# Mutating a minibinder against the bacterial addiction module toxin RelE

RelE target sequence: MARYTIKYTSQFRKQLKTVKKRGKRFDKLEMVIDLLANDSLLPEEYRDHALTGNWVNHKECHIEPDWLLIYYKQDDVLVLTLVATGTHSDLF

Starting binder sequence: SRLDEAIDRLEDLAKDSDAEVAFFALRAARLLRRAAREGDLRRFAHDLRQLLEEHREIEPSSPALRKVAAPLDVIIAEALGDPELGRYVRRALQ

Here is the predicted structure of the unmutated complex.
């Protein structure tokens, strides 16, 4: 089973604090990150998809309908980078 | 069980107001649940070391991480009866 090394940006760490203050449950976020790190398929409800424009080469999935995770993977070195999290308004 | 108690303590830490403490505790709890289910301590030790290194590489001097390290180290060492893992966790988070 593939296991990606997780890295995360200063932006992600800052936004993690914001979503925590909003009372969001981190167990949902942690579960999605574990699936991604193990290269498991995300259930369709998470709407995992590629982004374009300023977010080219990034992917987005929905922890909840208005709680997003933006990330990218580097398969050659097995790195999963967590870039941003928050509402659509926070991120776009 | 002792592992269930350790997982519960980590999930209590996940209720902490500090987001980094909460996030790290939940990830550690998942690893302990996997260890309890599979009974594979060597795999658990590997996964835990990887988790600690991931956090240190991104923010190695984080005061929030250091505040979690000693309680987590004690919890894991007691739950698994593996003082070598506990000492390794303490050193890795210094």
């Amino acid at each position: 089973m593939a296991r990606y090394t997780i890295k995360y940006t200063s932006q992600f760490r800052k936004q993690l604090k914001t979503v925590k203050k909003r009372g969001k449950r981190f167990d949902k976020l942690e579960m999605v990150i574990d699936l991604l790190a193990n290269d498991s398929l995300l259930p369709e409800e998470y709407r995992d998809h590629a982004l374009t424009g300023n977010w080219v080469n990034h992917k987005e999935c929905h922890i909840e309908p208005d709680w997003l995770l933006i990330y990218y993977k580097q398969d050659d070195v097995l790195v999963l980078t967590l870039v941003a999290t928050g509402t659509h308004s926070d991120l776009f | 069980s002792r592992l269930d108690e350790a997982i519960d303590r980590l999930e209590d830490l996940a209720k902490d107001s500090d987001a980094e403490v909460a996030f790290f505790a939940l990830r550690a709890a998942r690893l302990l649940r996997r260890a309890a289910r599979e009974g594979d301590l060597r795999r658990f030790a590997h996964d835990l070391r990887q988790l600690l290194e991931e956090h240190r590489e991104i923010e190695p001097s984080s005061p929030a991480l250091r505040k979690v390290a000693a309680p987590l180290d004690v919890i894991i060492a007691e739950a698994l009866g593996d003082p070598e893992l506990g000492r390794y966790v303490r050193r890795a988070l210094q």

All structures and binding outcomes here are computed predictions of the interface, and none has been checked by experiment.

## 1. Leu26Phe

Leu26, on binder helix 2, rested against target Phe26, Asp27 and Glu30. Changing it to phenylalanine was predicted to diminish binding, so the starting design remained the parent sequence. The ring reached the same residues, while binder Asp16 lost its backbone hydrogen bond to target Lys20. The extra bulk may have disturbed the fit.

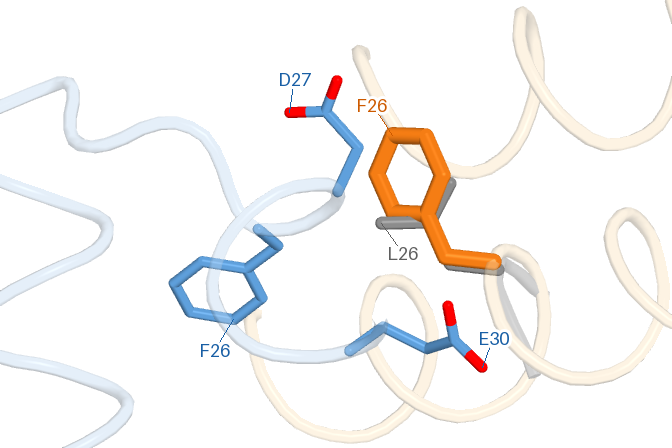
Leu26Phe beside target Phe26, Asp27 and Glu30, with the old side chain gray, the new one orange and target residues blue. Here and below, any dashes link polar atoms that lie close in one sampled model; the text counts only contacts that most of the models share.

## 2. Lys15Glu

Lys15, on binder helix 1, only grazed target Lys20. The glutamate candidate was predicted to bind more tightly and became the parent sequence. Glu15 formed a salt bridge with target Arg25, although binder Ile58 left target Tyr8. An acid probably suited this basic patch better than another positive charge.

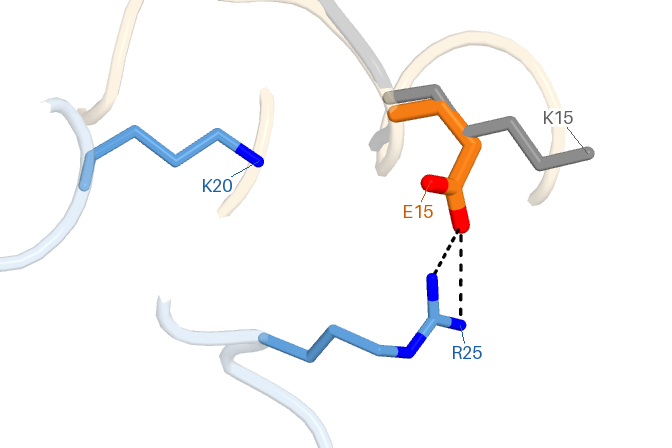
Lys15Glu with target Lys20 and Arg25.

## 3. Glu54Leu + Ile58Met

On binder helix 3, Glu54 touched target Ile6 and hydrogen-bonded to its backbone, while Ile58 had no stable partner. Together the mutations were predicted to boost binding, and both were kept. Leu54 settled against target Tyr8, as did binder Phe24, and binder Phe23 reached target Phe12. Met58 made no lasting contact. Better nonpolar packing is a plausible cause, but neither mutation was tested alone.

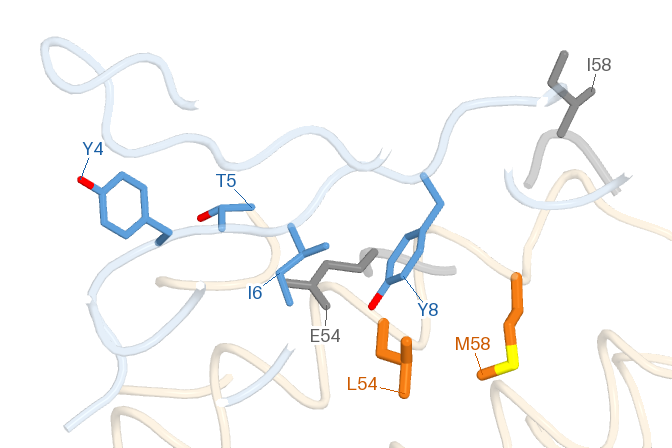
Glu54Leu + Ile58Met near target Thr5, Ile6 and Tyr8.

## 4. Phe24Tyr + Glu57Pro

Binder Phe24 lay against target Tyr8 and Arg13. Binder Glu57 touched target Lys7 and Tyr8 and formed salt bridges with Lys7 and Arg13. The candidate was predicted to bind far more weakly and was dropped. It could not be placed reliably on RelE. Proline removed a charge and may have distorted helix 3, though the added hydroxyl could also have mattered.

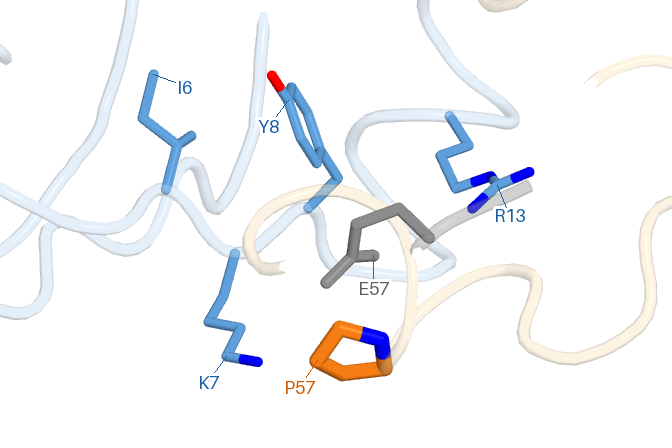
Glu57Pro laid onto the parent's pose, with target Lys7, Tyr8 and Arg13.

## 5. Phe23Tyr + Leu26His + His46Arg + Glu57Asp

Binder Phe23 nestled among target Tyr8, Phe12, Leu16, Phe26, Leu29 and Ile33. Binder Leu26 touched target Phe26 and Glu30, His46 met target Met1, and Glu57 bridged target Lys7 and Arg13. Predicted binding fell sharply, and the parent sequence stayed. No trustworthy pose emerged. Placing polar groups in the hydrophobic patch is one likely cost.

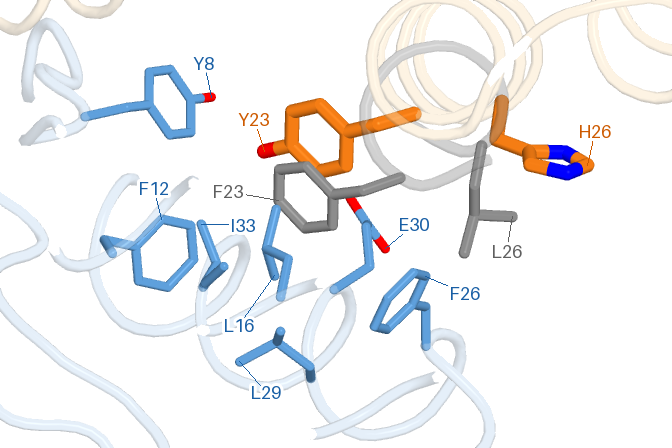
Phe23Tyr + Leu26His overlaid on the parent's pose, with target Tyr8, Leu16, Phe26, Leu29 and Ile33.

## 6. Glu20Ser

Binder Glu20 leaned on target Arg13 and formed a salt bridge with it. Serine alone was predicted to diminish binding greatly and was rejected. It found no stable partner, the binder shifted, and its contacts from Phe23 to target Phe12 and Phe24 to target Tyr8 disappeared. The long acidic side chain apparently helped anchor helix 2.

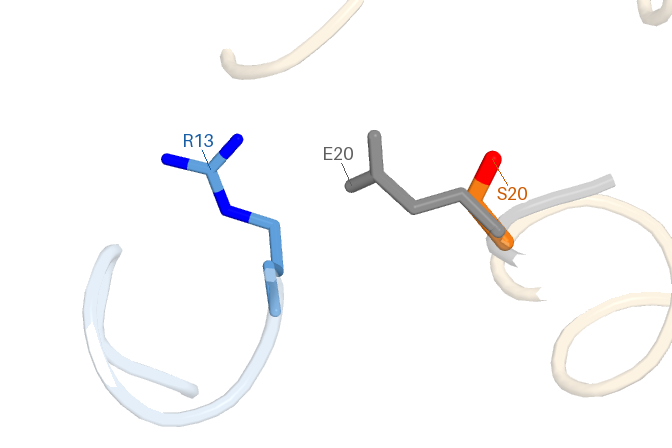
Glu20Ser beside target Arg13.

## 7. Leu31Arg

Leu31, on binder helix 2, had no consistent contact with RelE. Arginine left predicted binding essentially unchanged and was not kept. It gained a salt bridge to target Asp34, but binder Arg27 lost its own bridge there, and binder Arg30 lost one to target Glu30. The new charge seems to have merely redistributed the pairings.

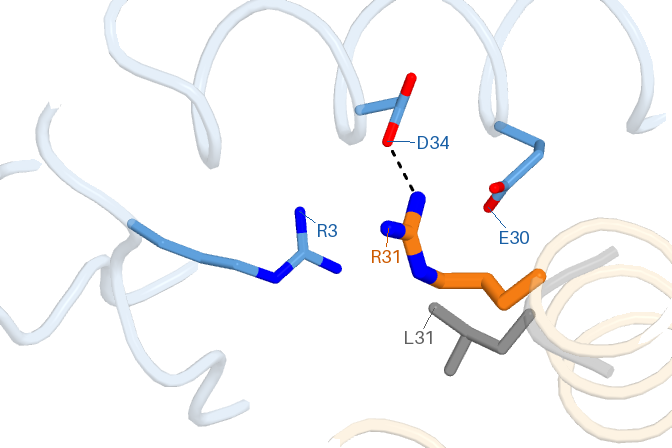
Leu31Arg with target Arg3, Glu30 and Asp34.

## 8. Glu20Pro + Glu57Thr

Both binder glutamates paired with target Arg13, and Glu57 also paired with target Lys7. Much weaker binding was predicted, so neither mutation was retained. With no dependable pose, the new contacts were unknown. Removing both acids plausibly left that basic region without partners.

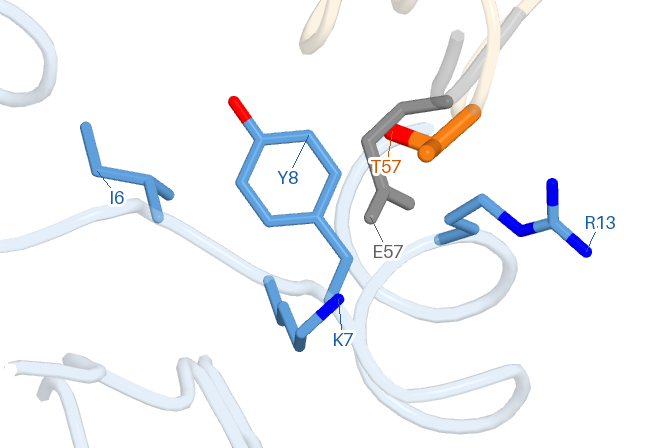
Glu57Thr near target Lys7, Tyr8 and Arg13.

## 9. Glu20Trp + Phe23Ile + Arg27Lys + Glu53Ser

In the binder, Glu20 paired with target Arg13, Phe23 filled the hydrophobic patch, Arg27 bridged target Glu30 and Asp34, and Glu53 touched target Thr5. This set was predicted to diminish binding severely and was discarded. Its placement was too uncertain to interpret. Losing Glu20 might account for much of the drop, given candidate 6, but the other effects could not be separated.

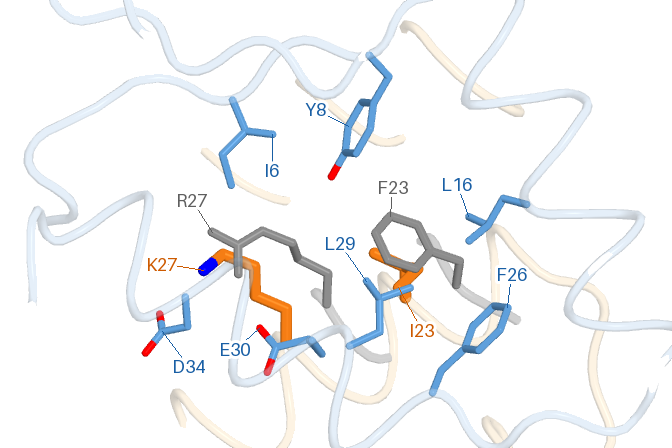
Phe23Ile + Arg27Lys with target Leu16, Phe26, Leu29, Glu30 and Asp34.

## 10. Arg27Glu

This mutation reversed the charge of binder Arg27, the partner of target Glu30 and Asp34. The candidate was predicted to bind far more weakly and was set aside. Glu27 hydrogen-bonded to target Tyr8 but sat close to the negative target Glu30, and the binder moved. Repulsion in place of salt bridges probably outweighed the new bond.

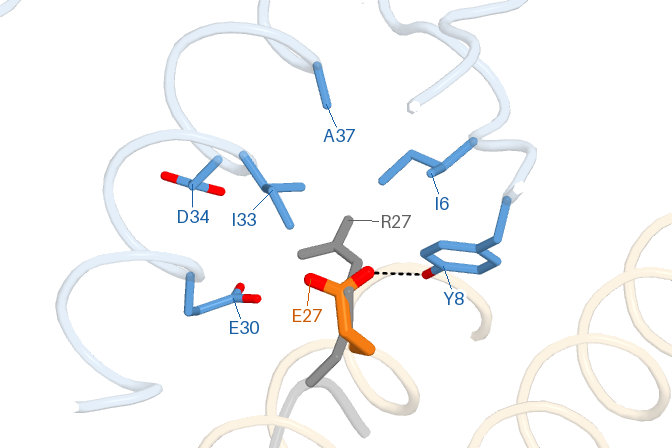
Arg27Glu with target Tyr8, Glu30 and Asp34.

## 11. Arg49Leu + Leu54Arg

On binder helix 3, Arg49 had no regular partner and Leu54 rested on target Tyr8. The pair was predicted to diminish binding, leaving the parent sequence in place. In a shifted pose, Leu49 remained unengaged and Arg54 only brushed target Lys7 and Tyr8. A positive charge near that lysine may have been a poor substitute for nonpolar packing.

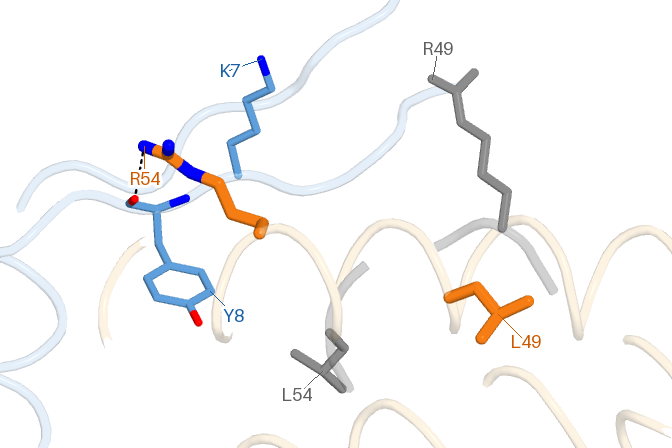
Arg49Leu + Leu54Arg with target Lys7 and Tyr8, the old binder laid onto the new pose.

## 12. Asp18Glu + Ala22Trp + His46Trp + Gln50Ile

Binder Asp18 skimmed target Lys20, while binder Ala22, His46 and Gln50 touched target Phe26, Met1 and Ala2, respectively. A large predicted loss of binding ruled this candidate out. Trp22 reached target Leu16, Lys20 and Phe26, but the other new residues made little or no contact. The pose shifted and binder Ala19 left target Phe26, suggesting that tryptophan crowded a close-fitting spot.

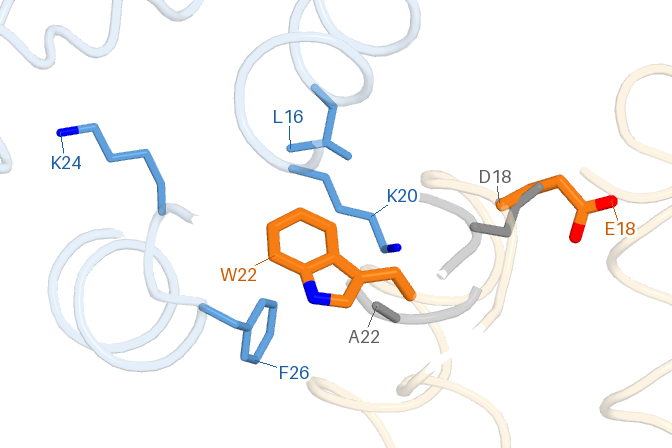
Asp18Glu + Ala22Trp near target Leu16, Lys20 and Phe26.

## 13. Asp18Val + Ala19Gln

Binder loop residue Asp18 scarcely reached target Lys20, whereas Ala19 was tucked among target Leu16, Lys17, Lys20 and Phe26. These mutations were predicted to diminish binding greatly and were dropped. The binder adopted a different pose, with Gln19 against target Arg25 and hydrogen-bonded to the backbone of target Asp27. Glutamine probably could not fit where alanine had sat.

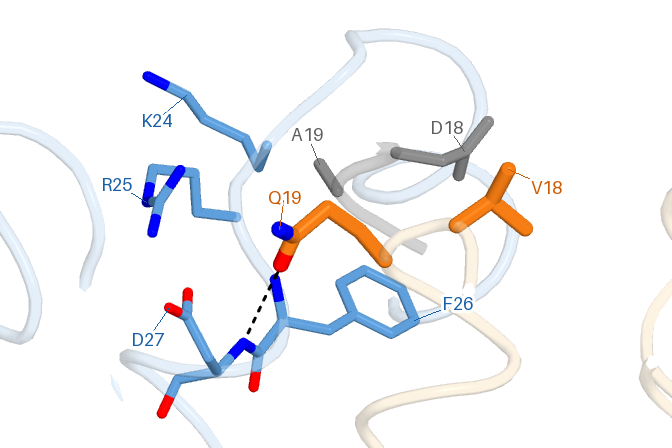
Asp18Val + Ala19Gln with target Arg25, Phe26 and Asp27, the old binder laid onto the new pose.

## 14. Arg27Leu + Arg34Met

Both binder arginines formed salt bridges with target Asp34, and Arg27 also paired with target Glu30. The candidate was predicted to bind much more weakly and went no further. The pose shifted, with Leu27 lying against target Glu30 and Met34 hardly reaching target Asp34. Nonpolar side chains seemed unable to replace charge pairing along this acidic stretch.

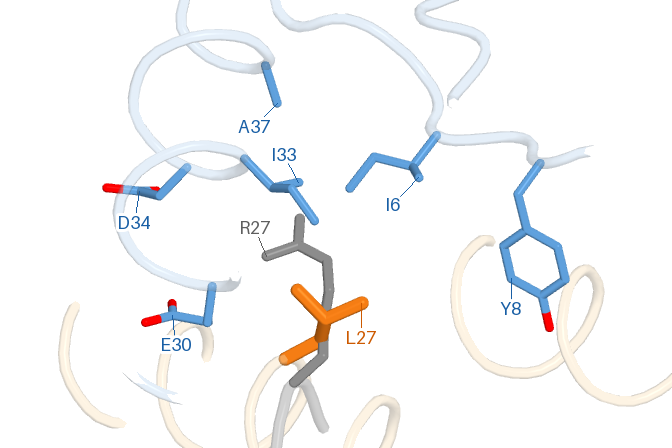
Arg27Leu with target Glu30, Ile33 and Asp34.

## 15. Glu15Asp + Ser17Pro + His46Ile + Glu53Leu

In the parent sequence, Glu15 no longer held a stable contact, Ser17 grazed target Lys20, and His46 and Glu53 touched target Met1 and Thr5, respectively. The combination was predicted to boost binding and became the new parent sequence. Asp15 restored the salt bridge to target Arg25, Pro17 still only grazed target Lys20, and Ile46 and Leu53 had no lasting partners. The bridge may have helped, as may a loop stiffened by proline, but neither was isolated.

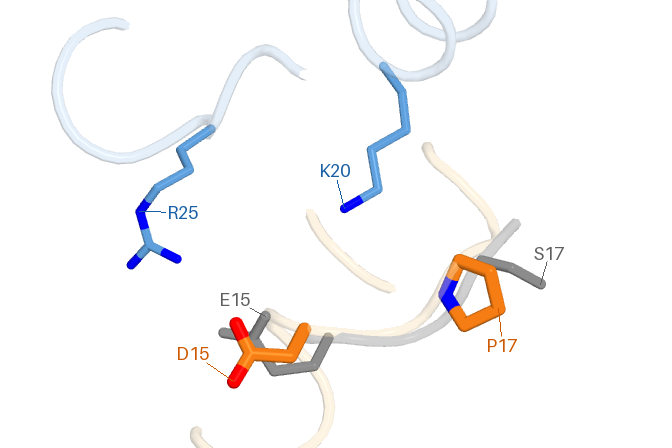
Glu15Asp + Ser17Pro with target Lys20 and Arg25.

## 16. Arg43Tyr + Glu57Tyr

Binder Arg43 lay against target Arg3 despite their like charges, and Glu57 now only brushed target Lys7. With both tyrosines, the candidate was predicted to bind more weakly and was not kept. Tyr43 scarcely met target Arg3, while Tyr57 touched and hydrogen-bonded to target Arg13. These local changes do not clearly explain the decline, though binder Arg30 also lost its bonds to target Asp27.

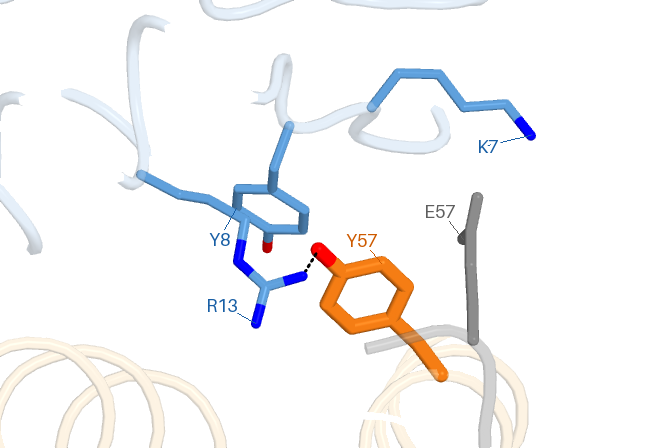
Glu57Tyr beside target Lys7, Tyr8 and Arg13.

## 17. Asp15Gly + Ala19Leu + Glu20Val + Arg30Asp

Binder Asp15 paired with target Arg25, Glu20 with target Arg13, and Arg30 with target Asp27 and Glu30. Binder Ala19 occupied its niche by target Leu16. Predicted binding dropped steeply, so the parent sequence stood. No credible pose was found. Lost salt bridges, crowding at position 19 and an acid facing acids could all have contributed.

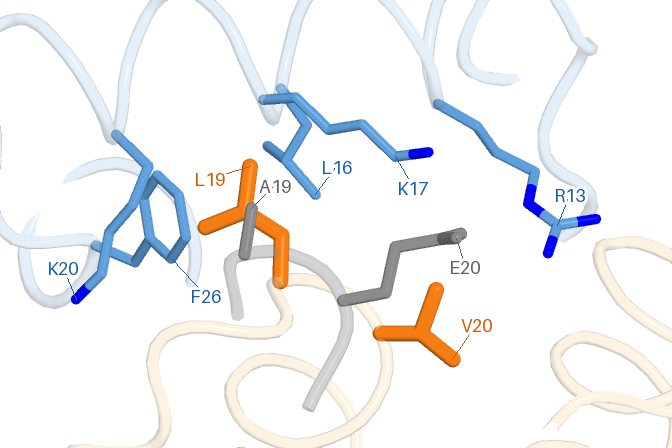
Ala19Leu + Glu20Val laid onto the parent's pose, with target Arg13, Leu16, Lys17, Lys20 and Phe26.

## 18. Ala19Phe + Ala22Trp

Both binder alanines touched target Phe26, and Ala19 also met target Leu16, Lys17 and Lys20. The aromatic pair was predicted to diminish binding sharply and was rejected. Phe19 moved to target Tyr8, Phe12 and Leu16, and Trp22 lay on target Leu16 and Phe26. Binder Asp16 lost its hydrogen bond to target Lys20, and Glu20 its packing against target Arg13 and Lys17. The rings probably pushed helix 2 out of position.

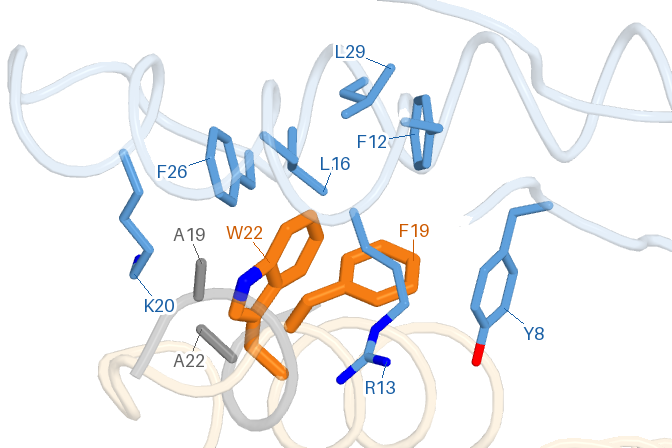
Ala19Phe + Ala22Trp with target Tyr8, Phe12, Leu16 and Phe26.

## The final design and what RelE favors

Candidate 15 was the best overall and was predicted to bind far more tightly than the start. It carried Lys15Asp + Ser17Pro + His46Ile + Glu53Leu + Glu54Leu + Ile58Met.

Final binder sequence: SRLDEAIDRLEDLADDPDAEVAFFALRAARLLRRAAREGDLRRFAIDLRQLLLLHREMEPSSPALRKVAAPLDVIIAEALGDPELGRYVRRALQ

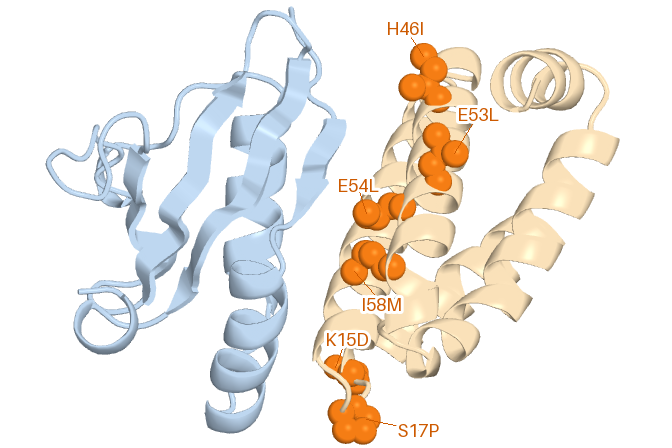
The final complex, with RelE pale blue, the binder pale orange and side chains that differ from the start as orange spheres.

The predictions favored a close-fitting nonpolar center on binder helix 2. Phe23 sat among target Tyr8, Leu16, Phe26, Leu29 and Ile33, flanked by binder Leu26 and small alanines at 19 and 22. From helix 3, Leu54 and Met58 covered target Tyr8 in the final model. Of these positions, only 26 was mutated alone, so the other preferences are less certain.

Around that center, the predictions favored complementary charges: binder acids at 15 and 20 facing target Arg25 and Arg13, and binder arginines at 27, 30 and 34 along target Asp27, Glu30 and Asp34. Single mutations supported this most directly at 15, 20 and 27. Binder Glu57 also looked worth keeping, although it was only ever replaced alongside other residues.

The predictions argued against enlarging binder positions 19, 22 or 26, putting polar groups into the nonpolar center, and removing or reversing the paired charges. A new contact was seldom favored when it came at the expense of existing ones.